The target was the bacterial molybdopterin synthase sulfur carrier subunit.

Target sequence: MTRVAFLIPAALRPLAEGRSRLHVDVPRGSPSLGEALDALWALYPGIRDRVLTEQGEVRPHVNVFVGTESSRWSGGLATPVPEGAEISILPAVSGG

Starting minibinder sequence: VPPDFEPTMDELLLLGRKMLADFGRRIAAAGGEDRERLIREREREIEDFLEEAERLERAAREAAQ

The predicted pose of the binder on its target:
């Protein structure tokens, strides 16, 4: 089990019971970001489509950080997530 | 593709701090042409960030009229 915290942006908080911070236990000893996000969707399924495309990739208008490490430059959903990590879901600056 | 959601100003500032930290790490690990390319990319991202901050500020002023 790996315990992580998700920081939820204001626009998505209605899909997360109004919470800005969610503590989630990931059923993996060394999870990828994708596995950590799967645990998040299992609890709050409405968030998934706001973060991922239909192809399962992070949307270009969304940034996901593990700490200060951007998933965009660290292998996307393969980004490693250490114990106690803080995963931030943030809207991007205008992409178009 | 439509925007999924707008950042608050606090979220934009947090994004900026995280982006700068990530660029700093990548630049410190790079050398030669890769380092210089990353520095220019960071400059471009800073410009985009400042434009978005101005847009959010203008929208807030217009909403307060």
């Amino acid at each position: 089990m790996t315990r992580v915290a998700f920081l939820i942006p204001a626009a998505l908080r209605p899909l997360a019971e109004g919470r800005s911070r969610l503590h989630v236990d990931v059923p993996r000893g060394s999870p990828s970001l994708g596995e950590a996000l799967d645990a998040l969707w299992a609890l709050y399924p409405g968030i998934r489509d706001r973060v991922l495309t239909e192809q399962g990739e992070v949307r270009p208008h969304v940034n996901v950080f593990v700490g200060t490490e951007s998933s965009r430059w660290s292998g996307g959903l393969a980004t490693p997530v250490p114990e106690g990590a803080e995963i931030s879901i943030l809207p991007a600056v205008s992409g178009g | 593709v439509p925007p999924d959601f707008e950042p608050t100003m606090d979220e934009l500032l947090l994004l900026g701090r995280k982006m700068l930290a990530d660029f700093g790490r990548r630049i410190a690990a790079a050398g030669g042409e890769d380092r210089e390319r990353l520095i220019r990319e960071r400059e471009r991202e800073i410009e985009d960030f400042l434009e978005e901050a101005e847009r959010l500020e203008r929208a807030a002023r217009e909403a307060a009229q």

All structures and binding effects described here were predicted by computation, and none was measured.

Design 1 applied p.Glu11Lys + p.Arg26Glu to the starting binder, the initial working design. In helix 1, Glu11 had touched target Pro9 and Leu90 and hydrogen-bonded to the target Ala10 backbone, while Arg26 lay against target Trp73. The pair was flagged for a large predicted affinity loss and discarded. No reliable complex emerged. Either charge reversal could have been responsible, although lysine cannot accept a backbone hydrogen bond as glutamate can.

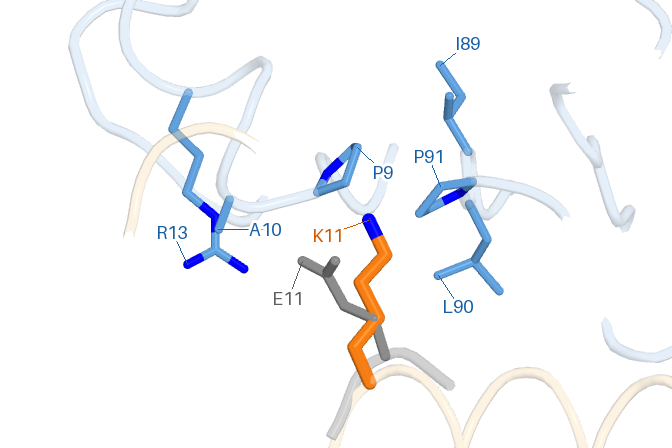
The p.Glu11Lys edit overlaid on the earlier pose, with the old side chain gray, the new one orange and target residues, including Pro9, Ala10 and Arg13, blue. Throughout, dashed lines are the polar contacts of just the one model drawn; some don't hold up in repeat predictions, and the text doesn't count them.

Design 2 carried p.Asp4Glu + p.Lys18Asp + p.Asp22Tyr. Binder Asp4 had grazed target Arg50, Lys18 had contacted target Phe65, Ser88 and the Gly67 backbone, and Asp22 had hydrogen-bonded to the target Ser70 backbone. Predicted binding dropped sharply, and the edits were rejected. The binder could not be placed with confidence. Aspartate at 18 would lack both the reach and the hydrogen-bond donor of lysine, but that edit was not isolated.

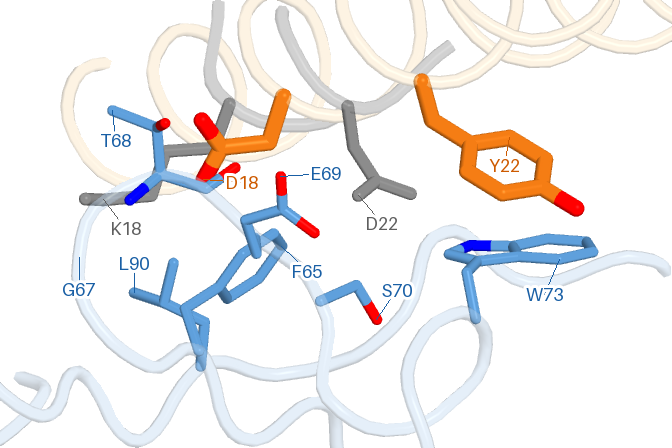
The p.Lys18Asp and p.Asp22Tyr edits with target Phe65, Gly67, Ser70 and Trp73.

Design 3 combined p.Ala21Gln + p.Asp22Tyr + p.Glu52Val, at positions that had touched target Thr68, Ser70 and Val93, respectively. The computed verdict was roughly neutral for binding, and the working design stood. Binder Gln21 and Val52 kept the same partners, while Tyr22 moved to target Trp73 and hydrogen-bonded to its backbone, perhaps offsetting the lost Ser70 bond. This tolerance made tyrosine a less likely explanation for design 2.

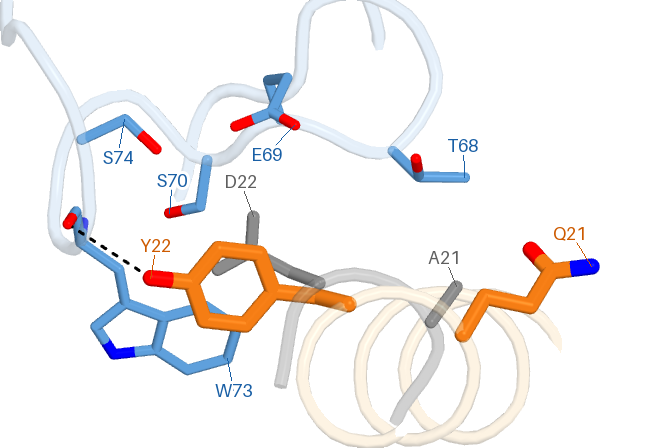
The p.Asp22Tyr and p.Ala21Gln edits with target Thr68, Ser70 and Trp73.

Design 4 introduced p.Glu54Ala at a helix 2 position with no persistent target contact. With this edit on the binder, predicted binding was flat against the working design, and it was not kept. Ala54 also stayed clear of the target, and a new contact between binder Leu15 and target Val93 brought no evident benefit.

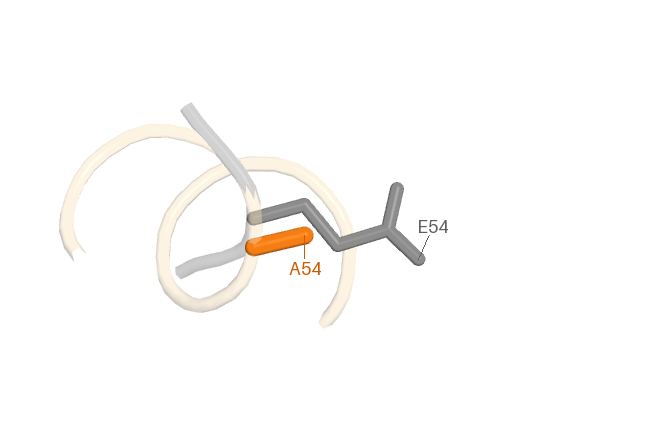
The p.Glu54Ala edit, with no target residue near enough to draw.

Design 5 carried p.Val1Gln + p.Met9Phe. Binder Val1 had brushed target His61, and Met9 had no regular partner on the target. Taken together, the edits appeared binding-neutral in the prediction and were set aside. Neither new residue engaged the target consistently, suggesting that an aromatic ring added little without a surface to cover.

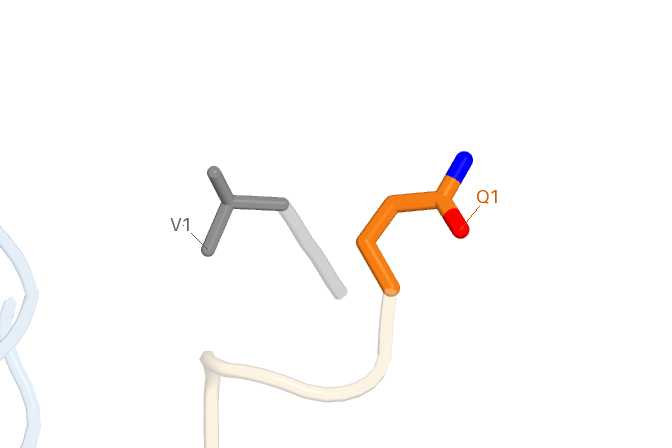
The p.Val1Gln edit, with the old binder overlaid on the new pose and no target residue in range.

Design 6 combined p.Leu12Phe + p.Arg25Met + p.Glu41Met. Binder Arg25 had hydrogen-bonded to target Thr68, while Leu12 and Glu41 had only skimmed target Val93 and Trp73, respectively. The set was flagged for a predicted affinity loss and rejected. Phe12 and Met41 settled more closely onto those partners, but Met25 could not preserve the hydrogen bond, and binder Asp22 lost its bond to target Ser70. The added packing, even with new bonds from binder Arg26, apparently did not compensate.

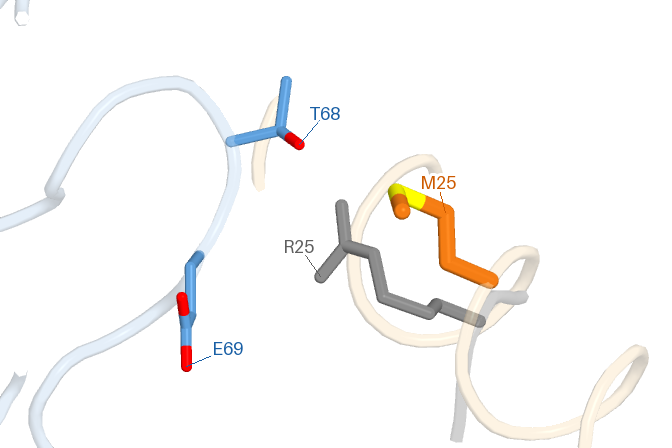
The p.Arg25Met edit with target Thr68 and Glu69.

Design 7 introduced p.Met19Ile in helix 1, where methionine had lightly touched target Phe65. Modelled binding stayed about level, and methionine was retained. Ile19 made similarly marginal contact, and binder Lys18 gained a contact with target Leu90. Exchanging hydrophobic side chains probably mattered little where so little surface was shared.

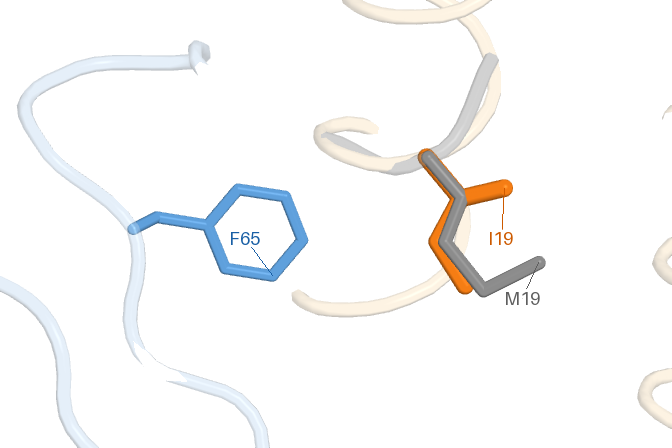
The p.Met19Ile edit with target Phe65.

Design 8 carried p.Val1Asn + p.Phe5Ala + p.Met19Phe. Phe5, in the binder's N-terminal loop, had nestled among target Ala11, Leu12, Val62, Leu90 and Pro91, whereas Val1 and Met19 had glancing contacts. The predicted verdict was strongly destabilizing for binding, and the edits were dropped. No dependable pose was obtained. Because positions 1 and 19 had tolerated other substitutions, removing the ring from its hydrophobic pocket was the likeliest cause.

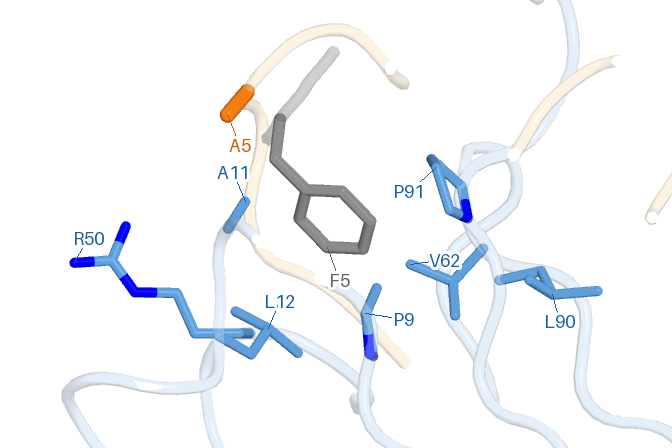
The p.Phe5Ala edit overlaid on the earlier pose, with target Leu12, Val62, Leu90 and Pro91.

Design 9 introduced p.Glu45Phe in helix 2, where glutamate had made no lasting target contact. With this edit on the binder, predicted binding went up, and the variant became the working design. Phe45 rested on target Val93. Binder Met19 also closed onto target Phe65, and binder Arg26 hydrogen-bonded to target Ser74 and the Trp73 backbone. The ring probably helped by covering a nonpolar side chain poorly suited to glutamate.

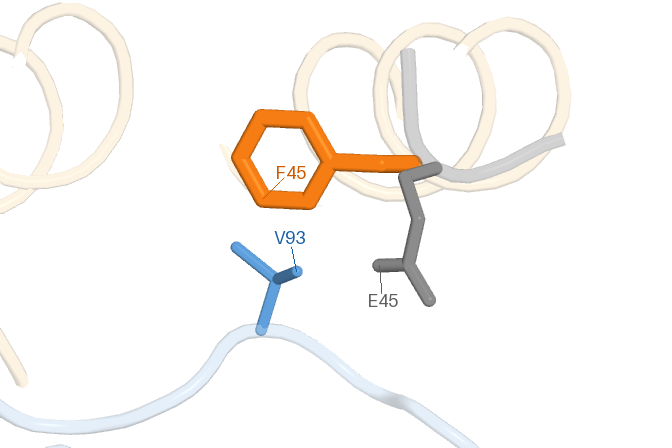
The p.Glu45Phe edit with target Val93.

Design 10 added p.Glu54Ala, still outside the interface, to the Phe45 background. Taken on its own, the edit appeared neutral for computed binding and was not adopted. Alanine found no target partner. Binder Arg26 lost its hydrogen bond to target Ser74, suggesting that this bond contributed little.

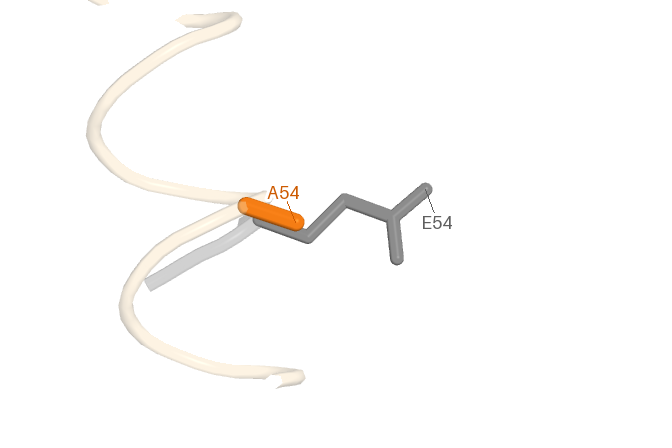
The p.Glu54Ala edit, with no target residue within drawing distance.

Design 11 combined p.Lys18Ile + p.Phe49Ala. Binder Lys18 had lain across target Phe65 and Ser88 and bonded to the Gly67 backbone, while Phe49 had grazed target Val93. The pair was flagged for an expected affinity loss and discarded. Ile18 touched target Phe65 and Thr68 without a hydrogen bond, Ala49 remained peripheral, and binder Arg26 lost its bonds to the target. Removal of the lysine amine plausibly contributed, although the two edits were not separated.

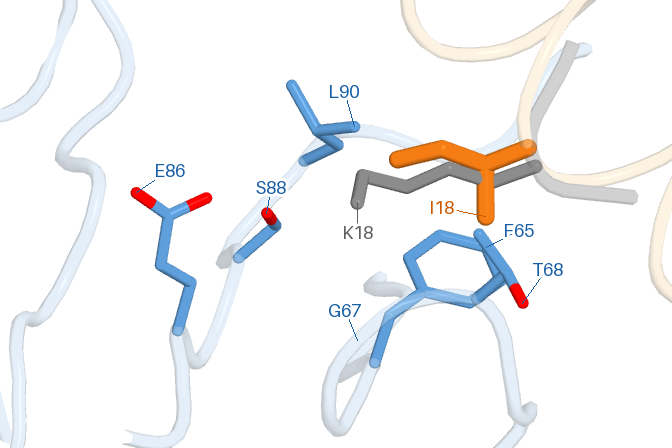
The p.Lys18Ile edit with target Phe65, Gly67, Thr68, Glu86 and Ser88.

Design 12 carried p.Leu12Phe alone, replacing a leucine at the edge of target Val93. Predicted binding dropped, so leucine stayed. Phe12 scarcely reached the valine. Binder Phe49 gained contact with it, but binder Asp48 and Arg25 lost their packing against target Val93 and Thr68, respectively. The bulkier ring may have disturbed the seating of the helices, and might also have contributed to the loss in design 6.

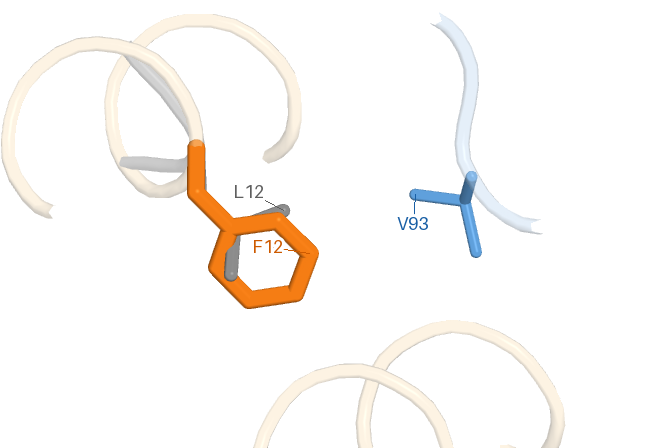
The p.Leu12Phe edit with target Val93.

Design 13 combined p.Leu12Gly + p.Leu14Phe in helix 1. Leu12 had brushed target Val93, and Leu14 had sat against target Leu90. The computed verdict was strongly destabilizing for binding, and neither edit was kept. No convincing complex was available to inspect. Glycine may have weakened the helix, phenylalanine may have crowded target Leu90, or both.

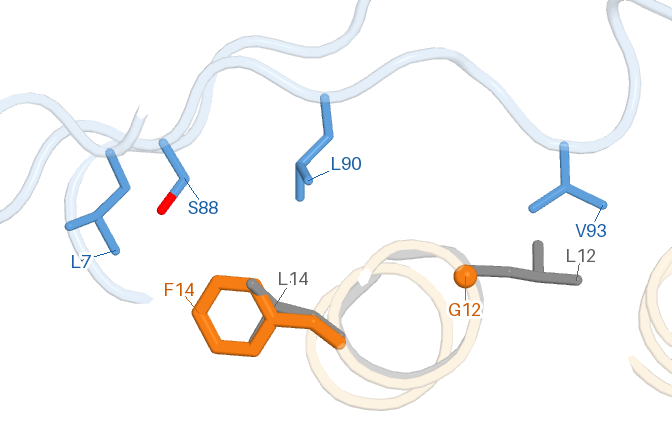
The p.Leu14Phe and p.Leu12Gly edits with target Leu7, Ser88, Leu90 and Val93.

Design 14 carried p.Pro2Ser + p.Glu11Asp + p.Asp22Ser. Binder Pro2 had lacked a stable contact, Glu11 had engaged target Pro9, Ala10 and Leu90, and Asp22 had bonded to target Ser70. With these edits on the binder, predicted binding went up, and all three entered the working design. Ser2 touched target His61, and Ser22 exchanged the Ser70 bond for contact with target Trp73. Asp11 kept the bond to the target Ala10 backbone and formed a salt bridge with target Arg13. The shorter acid may have positioned its charge better, but no edit could be credited individually.

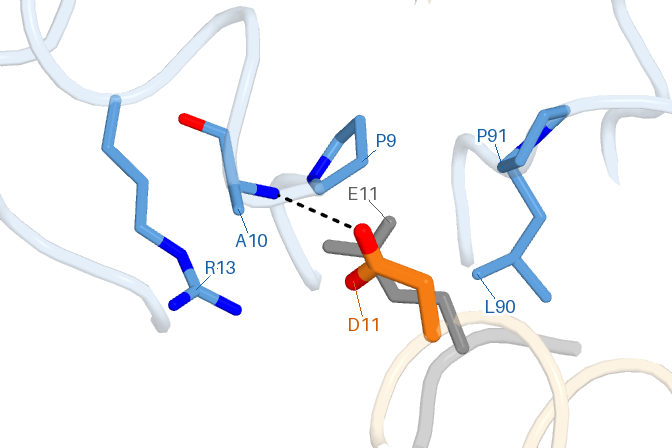
The p.Glu11Asp edit with target Pro9, Ala10, Arg13 and Pro91.

Design 15 combined p.Asp4Arg + p.Leu15Arg. The backbone of binder Asp4 had hydrogen-bonded to target Arg50, and Leu15 had contacted target Phe65 and Val93. Taken together, the edits appeared to disfavor modelled binding strongly and were rejected. The bound arrangement was uncertain. Arg15 probably forced a charge into a hydrophobic patch, and Arg4 may also have repelled target Arg50.

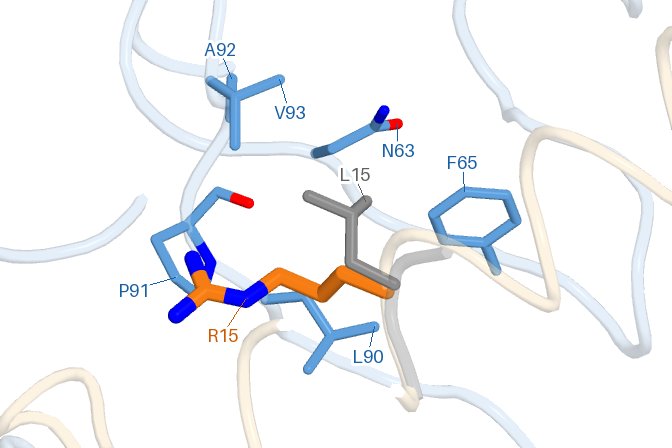
The p.Leu15Arg edit overlaid on the earlier pose, with target Asn63, Phe65, Leu90 and Val93.

Design 16 applied p.Glu54Ala to the updated working design, in which Glu54 again had no sustained target contact. It was flagged as making little predicted difference to affinity and was not retained. The contacts were unchanged, consistent with a position away from the binding surface.

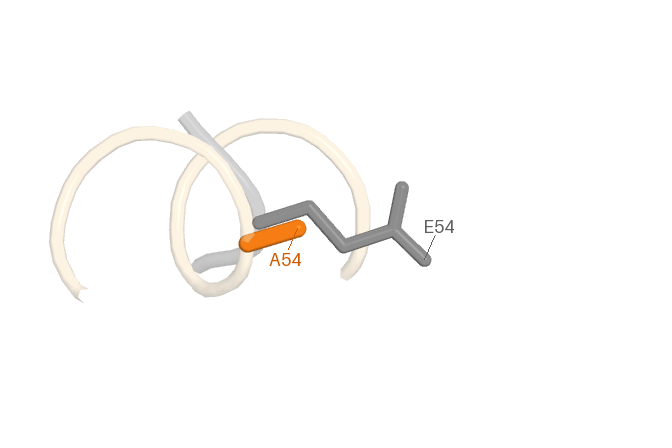
The p.Glu54Ala edit, with no target residue close enough to show.

Design 17 carried p.Pro7Ala + p.Asp48Pro + p.Phe49Leu. Binder Pro7 had rested on target Pro91 and Asp48 on target Val93 and Ser94, while Phe49 had skimmed the same valine. Predicted binding dropped steeply, and the set was discarded. Ala7 and Leu49 kept comparable contacts, but Pro48 lost target Ser94, binder Phe45 left target Val93, and binder Lys18 lost a salt bridge to target Glu86. Proline, which lacks a backbone amide hydrogen, may have distorted helix 2.

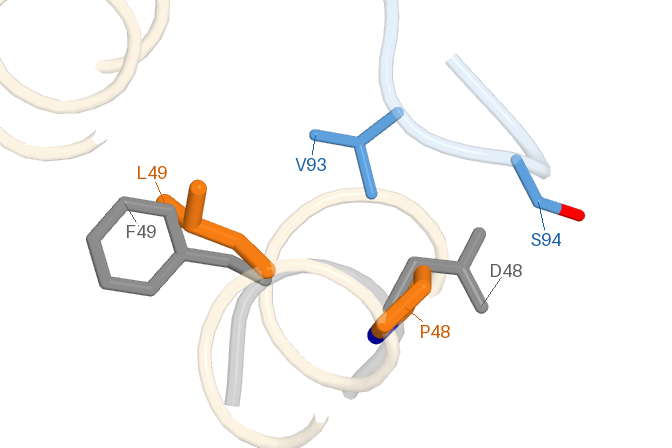
The p.Asp48Pro and p.Phe49Leu edits with target Val93 and Ser94.

Design 18 combined p.Ser22Asp + p.Glu54Ala. Binder Ser22 had touched target Trp73, and Glu54 had remained off the interface. The predicted verdict was stabilizing for binding, and both edits were carried forward. Asp22 recovered the hydrogen bond to the target Ser70 backbone, and binder Leu15 regained target Asn63, although binder Arg25 traded a salt bridge with target Glu69 for simple packing. Since p.Glu54Ala alone had been neutral on this background, the restored aspartate probably supplied the gain.

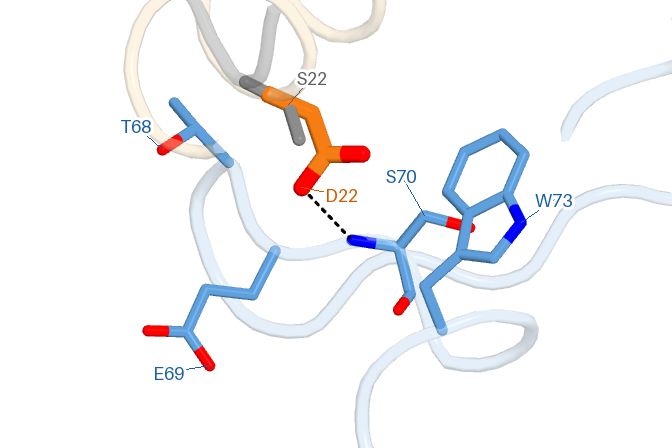
The p.Ser22Asp edit with target Thr68, Glu69, Ser70 and Trp73.

Design 18 was the best overall, with a confidently modelled interface and far better predicted binding than the start. Its net changes were p.Pro2Ser + p.Glu11Asp + p.Glu45Phe + p.Glu54Ala.

Final binder sequence: VSPDFEPTMDDLLLLGRKMLADFGRRIAAAGGEDRERLIRERERFIEDFLEEAARLERAAREAAQ

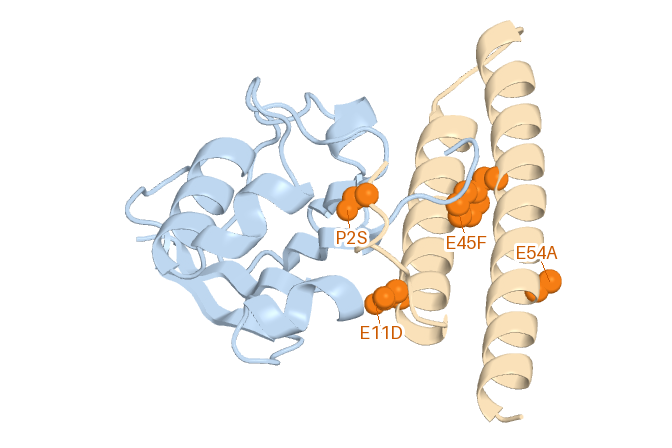
The whole final complex, with the target pale blue, the binder pale orange and side chains that differ from the start as orange spheres.

Against this target, the predictions favored a hydrophobic center bordered by well-placed polar groups. The center called for an aromatic ring at binder position 5, among target Leu12, Val62, Leu90 and Pro91, and for leucines at 14 and 15, which together covered target Leu90, Phe65 and Val93. Phenylalanine at binder position 45 extended the coverage of target Val93 and was the only edit to improve predicted binding by itself.

Around that center, the predictions favored an acid at binder position 11, aspartate in the best design, facing target Arg13 and the Ala10 backbone. They also favored lysine at 18 for target Glu86 and the Gly67 backbone, aspartate over serine at 22 for the target Ser70 backbone, and possibly arginine at 25 for target Thr68. Binder positions 1, 9, 19, 21, 52 and 54 each accepted a substitution with little computed effect.

The predictions argued against phenylalanine at binder position 12. On the less direct evidence of combined edits, they also disfavored removing the ring at 5, reversing the charge at 11 or 18, enlarging 14, placing a charge at 15, and introducing glycine or proline within the contacting helices.